# Nanobody variants against an HD domain-containing protein

Target, an HD domain-containing protein: MTTNPHPHENLDLKPVLEAVLKDYELPLTGDHGIIHWARVLENGLLVGRHAGANLRVVSLFAVLHDSQRINECSDPAHGPRAALFAEGLQGQVFQLDAGELELLKTACRGHTHEKHHPDVTIQTCWDADRLDLGRVGITPHPNYLNTSHAKLKETILWADGRASMRFIPELIQKNWGIDVRRIRG

Starting nanobody, numbered sequentially along the chain: EVQLVESGGGLVQPGGSLRLSCAASGFTFSSYVMSWVRQAPGKGLEWIGRIETDGGTNYNPSLESLVTISRDNSKNTLYLQMNSLRAEDTATYYCARMDLTPGGSPTFMGYWGQGTTVTVSS

A model of the two together, with the target as the first chain:
């Protein structure tokens, strides 16, 4: 019997997180840190199941999209850096087919500056991220969202409530082995 | 048009304290999350912290014990109190309004003040 990962995905993100954290120099629990990544993962799995997105790509995006930020203010190149970092992990830490890898790289490259995309997996990645805006005091607006499920009032209220209340997903401890209460902020 | 004007910088001795102000105009100040950032000579931008519309604050952990951000919505003014200043706190300090990139991500790039310079030196 395997360990008890998320029941709707088979990808183990812990090795990916370990690779990210090796050189990660920003505060781990900052606005773009591991708690944000975990909420993006949960947002993405919720939205992606309804949209029919590739949940492996969505899951990797959650951990990778902000992993290469060098500051919390303005970092316009962090998306492109995340795409290159993801390509460097391919075949070493995770294995995607070529189409999946291109989706992941495209999602990372465009997540800050592109508003919409026709691909449902990329749409889901960006919606998952943008649903977490409450963490910085901004309520998500449907005009910045792509999928129909993410645009629902109840989805936005749920995600915004979690982000604004600084909800800490259990998966951080359970799946990633990180106790955020021991990280002084 | 949106304007942010920082003031209160100057020369201060190590161990001293300083309070910076940011006067805001051209937008509904009370409806926006506001931030302080700084840039030391020859260095990149360093986020100091933010204050939300209800007054809740969040700080860069490395600076948390040295700074306090506050706002007075009736005066459209943002404040940064700095204590126990060190030479490494020499920088230009900017206030910024939190905004969204074209893709809807948070950013402080859209509206910044001109900055006020703090020099910590004997």
């Amino acid at each position: 019997m395997t360990t008890n990962p998320h029941p709707h995905e088979n990808l183990d993100l812990k090795p990916v997180l370990e690779a990210v954290l090796k050189d990660y120099e920003l505060p781990l629990t900052g606005d773009h840190g591991i708690i944000h990544w975990a909420r993006v993962l949960e947002n993405g799995l919720l939205v992606g199941r309804h949209a029919g997105a590739n949940l492996r790509v969505v899951s990797l995006f959650a951990v990778l999209h902000d992993s290469q930020r060098i500051n919390e203010c303005s970092d316009p190149a962090h998306g492109p850096r995340a795409a290159l970092f993801a390509e460097g992990l391919q075949g070493q830490v995770f294995q995607l087919d070529a189409g999946e890898l291109e989706l992941l790289k495209t999602a990372c490259r465009g997540h800050t500056h592109e508003k919409h995309h026709p691909d449902v997996t990329i749409q889901t990645c960006w919606d998952a991220d943008r649903l977490d805006l409450g963490r910085v005091g901004i309520t998500p607006h449907p005009n910045y969202l792509n999928t129909s499920h993410a645009k629902l009032k109840e989805t936005i209220l749920w995600a915004d409530g979690r982000a604004s209340m600084r909800f800490i997903p259990e998966l951080i401890q359970k799946n990633w082995g990180i106790d955020v209460r021991r990280i002084r902020g | 048009e949106v304007q942010l004007v920082e003031s209160g910088g100057g020369l201060v001795q190590p161990g001293g304290s300083l309070r910076l102000s940011c006067a805001a105009s051209g937008f509904t100040f009370s409806s926006y999350v506001m931030s302080w950032v700084r840039q030391a000579p020859g260095k990149g931008l360093e986020w100091i912290g933010r204050i939300e519309t209800d007054g809740g604050t969040n700080y860069n952990p490395s600076l948390e014990s040295l700074v306090t951000i506050s706002r007075d919505n009736s005066k459209n003014t943002l404040y940064l109190q700095m204590n126990s200043l060190r030479a490494e706190d020499t920088a230009t300090y900017y206030c910024a309004r939190m905004d969204l990139t074209p893709g809807g991500s948070p950013t402080f790039m859209g509206y910044w003040g001109q900055g006020t310079t703090v020099t910590v030196s004997s």

All structures and all gains or losses in binding described here were computed, not measured.

## 1. M109->F

Predicted binding by the M109->F variant trailed that of the starting nanobody, which remained the reference. M109, in the binder's CDR3 loop, had rested against target S74. The variant could not be placed reliably, but a rigid ring may have suited this contact less than flexible methionine.

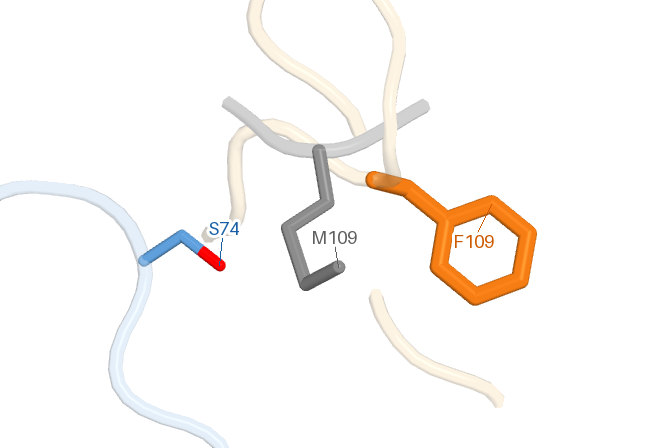
M109->F beside target S74, with the old side chain gray, the new one orange and target residues blue. Throughout, dashed lines are the polar contacts of just the one model drawn; the text goes by what most predictions agree on, which may be fewer bonds.

## 2. L100->M

L100->M weakened predicted binding. In the reference, this CDR3 leucine sat against a hydrophobic patch formed by target L133, I138 and Y144. No dependable complex emerged with methionine, which is also nonpolar, suggesting that leucine's branched shape mattered.

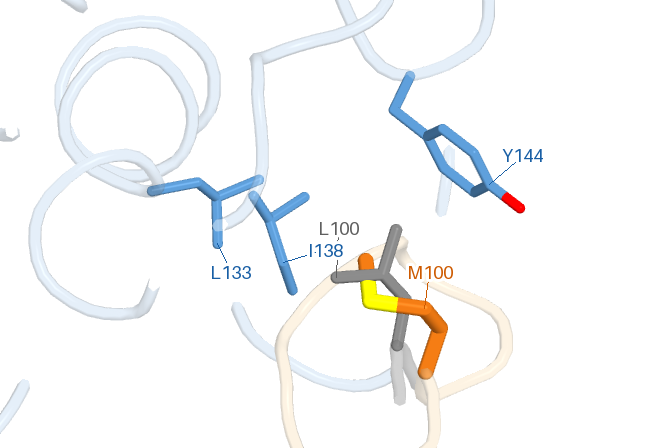
L100->M with target L133, I138 and Y144.

## 3. R50->F

Once R50->F was introduced, the modelled interaction weakened sharply. R50, in CDR2, had formed a salt bridge with target D31, hydrogen-bonded to the R135 backbone and touched V136, despite the like charge of nearby target R166. The variant's placement was uncertain, but phenylalanine could supply neither polar interaction, a likely reason for the loss.

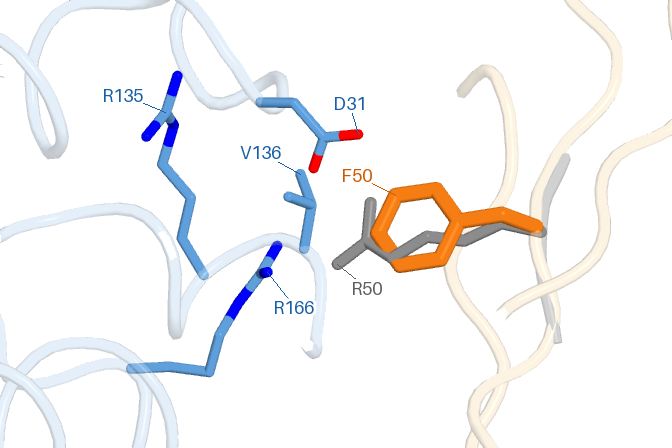
R50->F laid onto the reference pose, with target D31, R135, V136 and R166.

## 4. F108->E

The computed affinity of the F108->E variant came out far ahead of the reference. Both residues at this CDR3 position contacted target C73, but glutamate added a backbone-to-backbone hydrogen bond with it. Elsewhere, binder E52 gained contact with target G137, and binder M109 lost contact with target S74.

Removing the ring may have let the two backbones settle together. Charge offered no clear explanation, since E108 lay near the similarly negative target D31. This design became the reference.

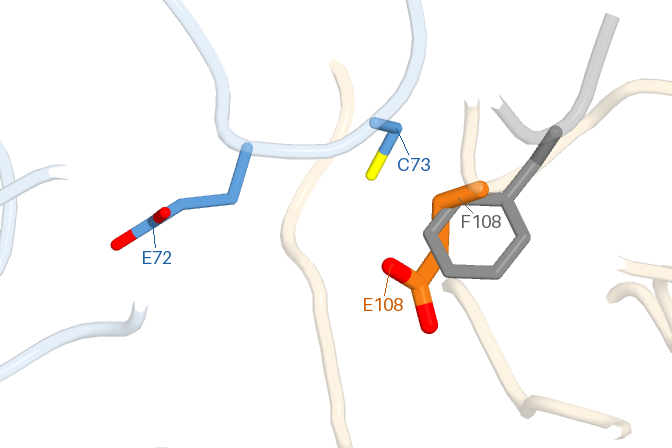
F108->E with target E72 and C73.

## 5. R50->Y

Predicted binding by the R50->Y variant fell far short of the new reference, in which R50 still paired with target D31 and touched V136. The variant had no reliable binding geometry. Tyrosine can donate a hydrogen bond, but that apparently did not replace arginine's charged group.

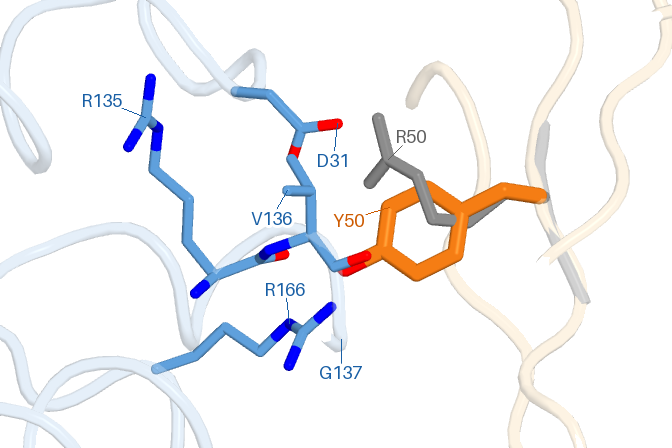
R50->Y laid onto the reference pose, near target D31, V136 and R166.

## 6. R50->K

R50->K greatly reduced predicted binding and left the binder's position uncertain. Lysine kept the positive charge that had paired with target D31, so charge alone appeared insufficient. Taken with the aromatic replacements, this suggested a need for arginine's longer reach or its flat guanidinium group.

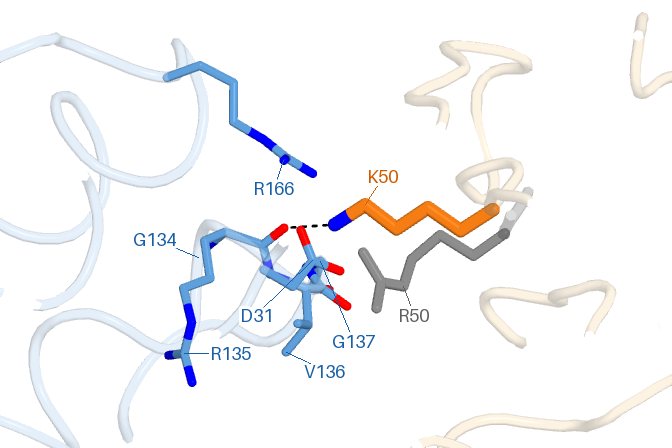
R50->K with target D31, R135, V136 and R166.

## 7. S105->P

With S105->P in place, the computed interaction became much weaker. This CDR3 serine had hydrogen-bonded to the backbone of target H111 and lain against T112. Proline's contacts could not be assigned, but it has no hydrogen-bond donor and restricts the backbone, either of which could have disturbed the loop.

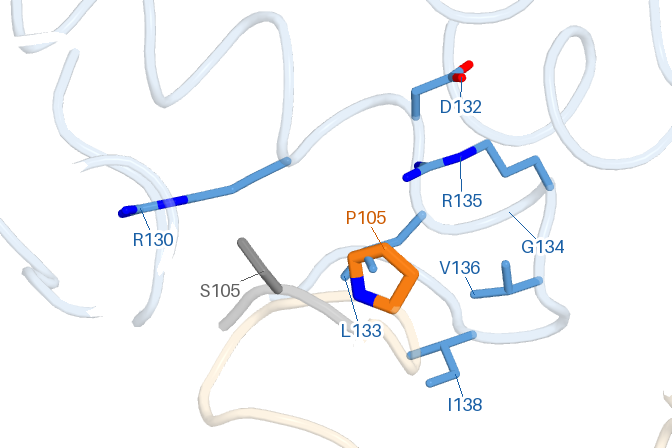
S105->P laid onto the reference pose, near target R130, L133 and V136.

## 8. G103->E

The expected affinity of the G103->E variant came out far behind the reference. G103, in CDR3, had used its backbone to hydrogen-bond with target R130 and the T112 backbone. No trustworthy complex was obtained. Although glutamate might have paired with R130, this close approach probably depended on glycine's small size or flexibility.

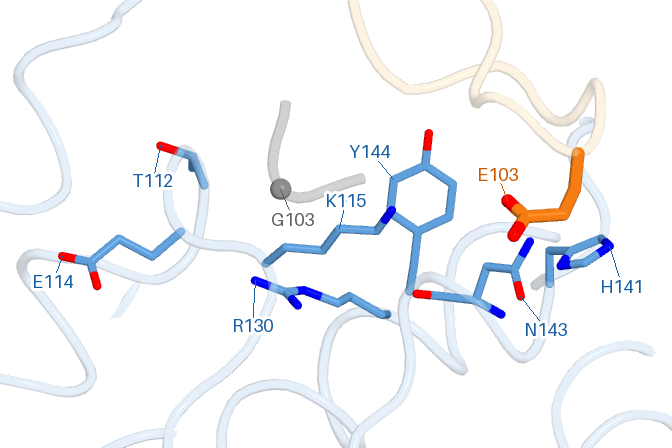
G103->E laid onto the reference pose, near target T112, K115 and R130.

## 9. V33->N/R50->Y/S105->W

Modelled binding by the V33->N/R50->Y/S105->W variant lagged far behind that of the reference. V33, in CDR1, had only grazed target V136 and G137, whereas R50 and S105 had made polar contacts with target D31 and H111, respectively. The new contacts were uncertain. R50->Y had been very damaging alone, so the effects of the other mutations could not be separated.

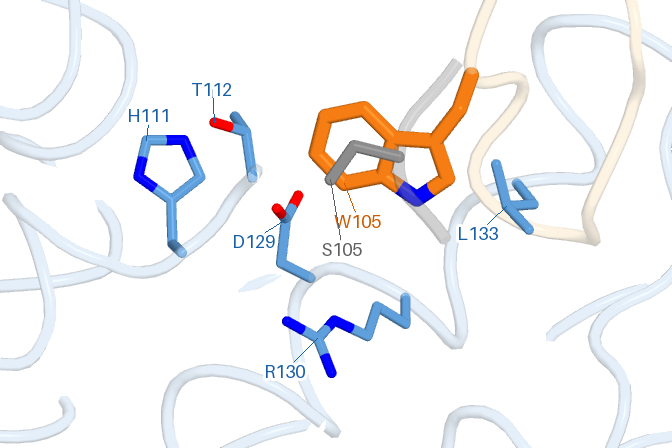
S105->W laid onto the reference pose, near target H111, T112 and R130.

## 10. G103->D/S105->I/E108->F

G103->D/S105->I/E108->F severely weakened predicted binding. These CDR3 positions had supplied hydrogen bonds to target T112, R130, H111 and C73, and the variant could not be positioned with confidence. It replaced the glycine, removed the serine hydroxyl and reversed the favorable mutation of design 4. Any of these could have contributed.

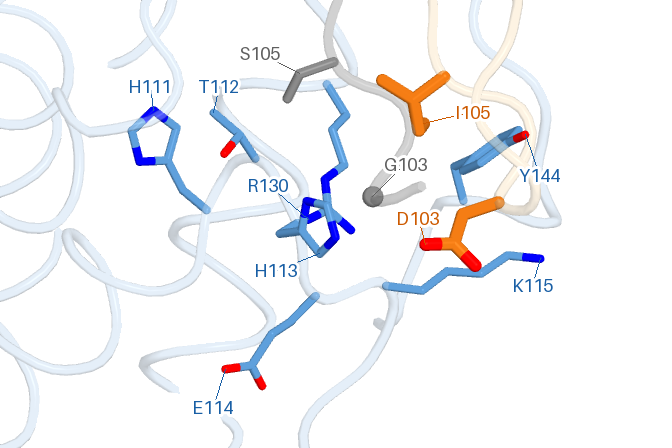
G103->D/S105->I laid onto the reference pose, near target H111, T112 and R130.

## 11. S105->Y

After S105->Y was introduced, the predicted interaction weakened greatly, and the binding geometry was unresolved. Tyrosine retained a hydroxyl, but probably held it too far out to reproduce serine's bond to the target H111 backbone. Together with the proline result, this pointed to a need for a small hydrogen-bond donor.

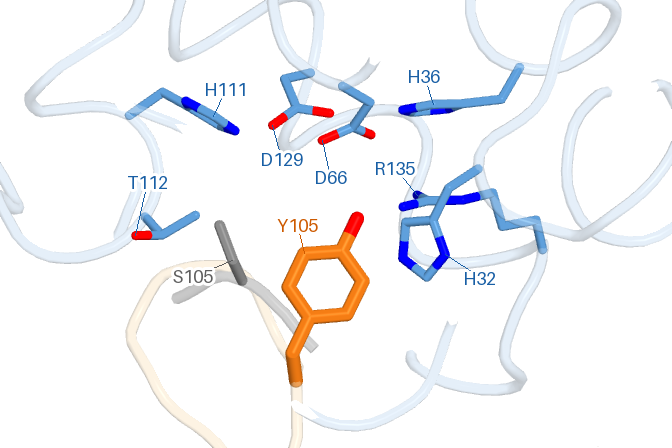
S105->Y laid onto the reference pose, near target H111, T112 and D129.

## 12. E52->Q

The computed affinity of the E52->Q variant came out ahead of the reference, still design 4. This CDR2 glutamate had touched target G137 and formed a salt bridge with R166, and glutamine kept only the G137 contact. The contacts therefore did not explain the gain, although a neutral amide may be less costly to shield from water. This design became the reference.

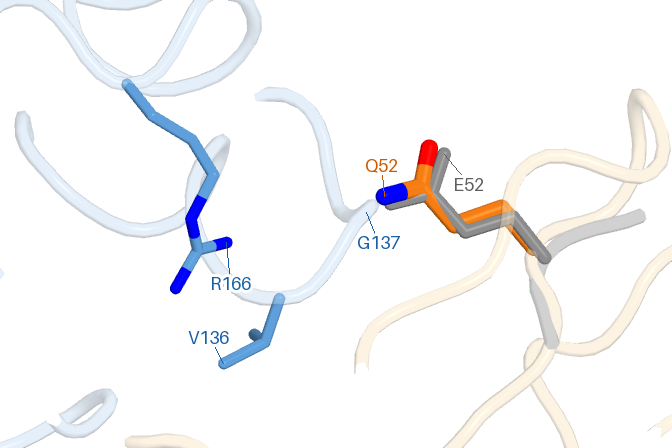
E52->Q with target V136, G137 and R166.

## 13. Q52->F/G104->Y/T107->N

Predicted binding by the Q52->F/G104->Y/T107->N variant surpassed that of the reference. F52 kept the contact with target G137 and added V136. In CDR3, G104 had only skimmed the target, whereas Y104 lay against target K115, R130 and Y144. N107 remained marginal, brushing target S74 as well as C73.

The two rings plausibly helped by covering more nonpolar surface, but none of the mutations was tested alone. All three were carried forward in the new reference.

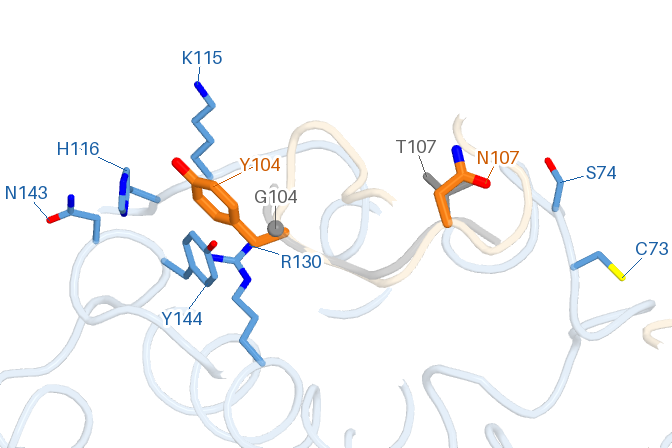
G104->Y/T107->N with target C73, S74, K115, R130 and Y144.

## 14. V33->W

V33->W lowered predicted binding substantially. In the reference, this CDR1 valine sat against target G137. Tryptophan gave no reliable placement, and may have been too large for a contact so close to the target backbone.

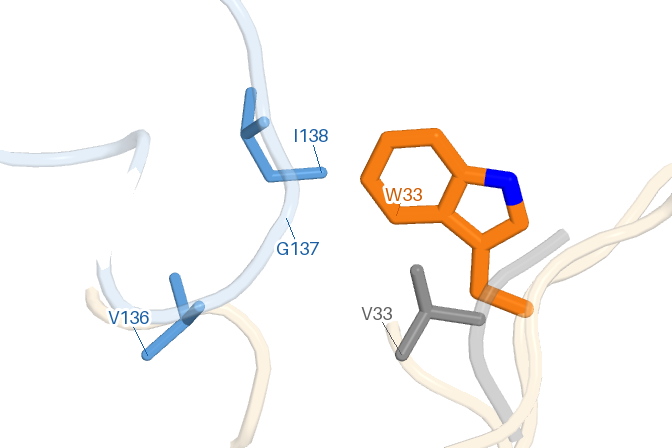
V33->W with target V136, G137 and I138.

## 15. N58->R

Once N58->R was introduced, the modelled interaction strengthened. The CDR2 asparagine had hydrogen-bonded to target R166. Arginine instead lay against both D31 and R166 and formed a salt bridge with D31, joining binder R50 at that acidic residue. This pairing apparently outweighed the lost hydrogen bond and any repulsion from R166, and the mutation was kept.

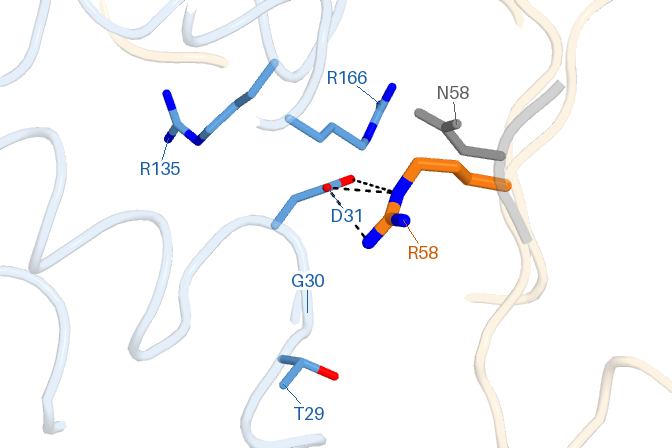
N58->R with target T29, G30, D31, R135 and R166.

## Final design and target preferences

Design 15 was the best overall, with predicted binding far above that of the start. It differed from the starting nanobody by E52->F/N58->R/G104->Y/T107->N/F108->E.

Final sequence: EVQLVESGGGLVQPGGSLRLSCAASGFTFSSYVMSWVRQAPGKGLEWIGRIFTDGGTRYNPSLESLVTISRDNSKNTLYLQMNSLRAEDTATYYCARMDLTPGYSPNEMGYWGQGTTVTVSS

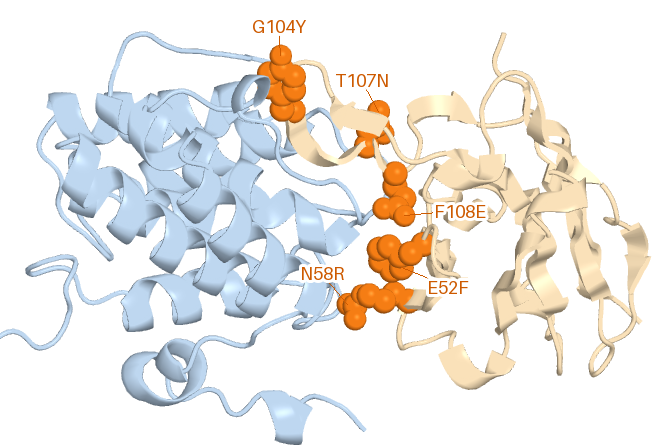
The whole final complex, with the target pale blue, the binder pale orange and side chains that differ from the start as orange spheres.

The predictions favored arginine at binder positions 50 and 58, both paired with target D31. In CDR3, they favored glycine at 103 and serine at 105 for hydrogen bonds around target H111, T112 and R130, and leucine at 100 for the hydrophobic patch. Glutamate was strongly preferred to phenylalanine at 108, although its backbone bond to target C73 was absent from the final complex. Glutamine was preferred to glutamate at 52, and aromatic residues at 52 and 104 were favored as a set with N107. Binder W47, M98 and P106 also contributed packing, but were never varied.

The predictions argued against replacing binder R50, even with lysine, adding an acidic side chain at 103, or placing proline or a bulky residue at 105. They also disfavored methionine at 100 and aromatic rings at 33 and 109.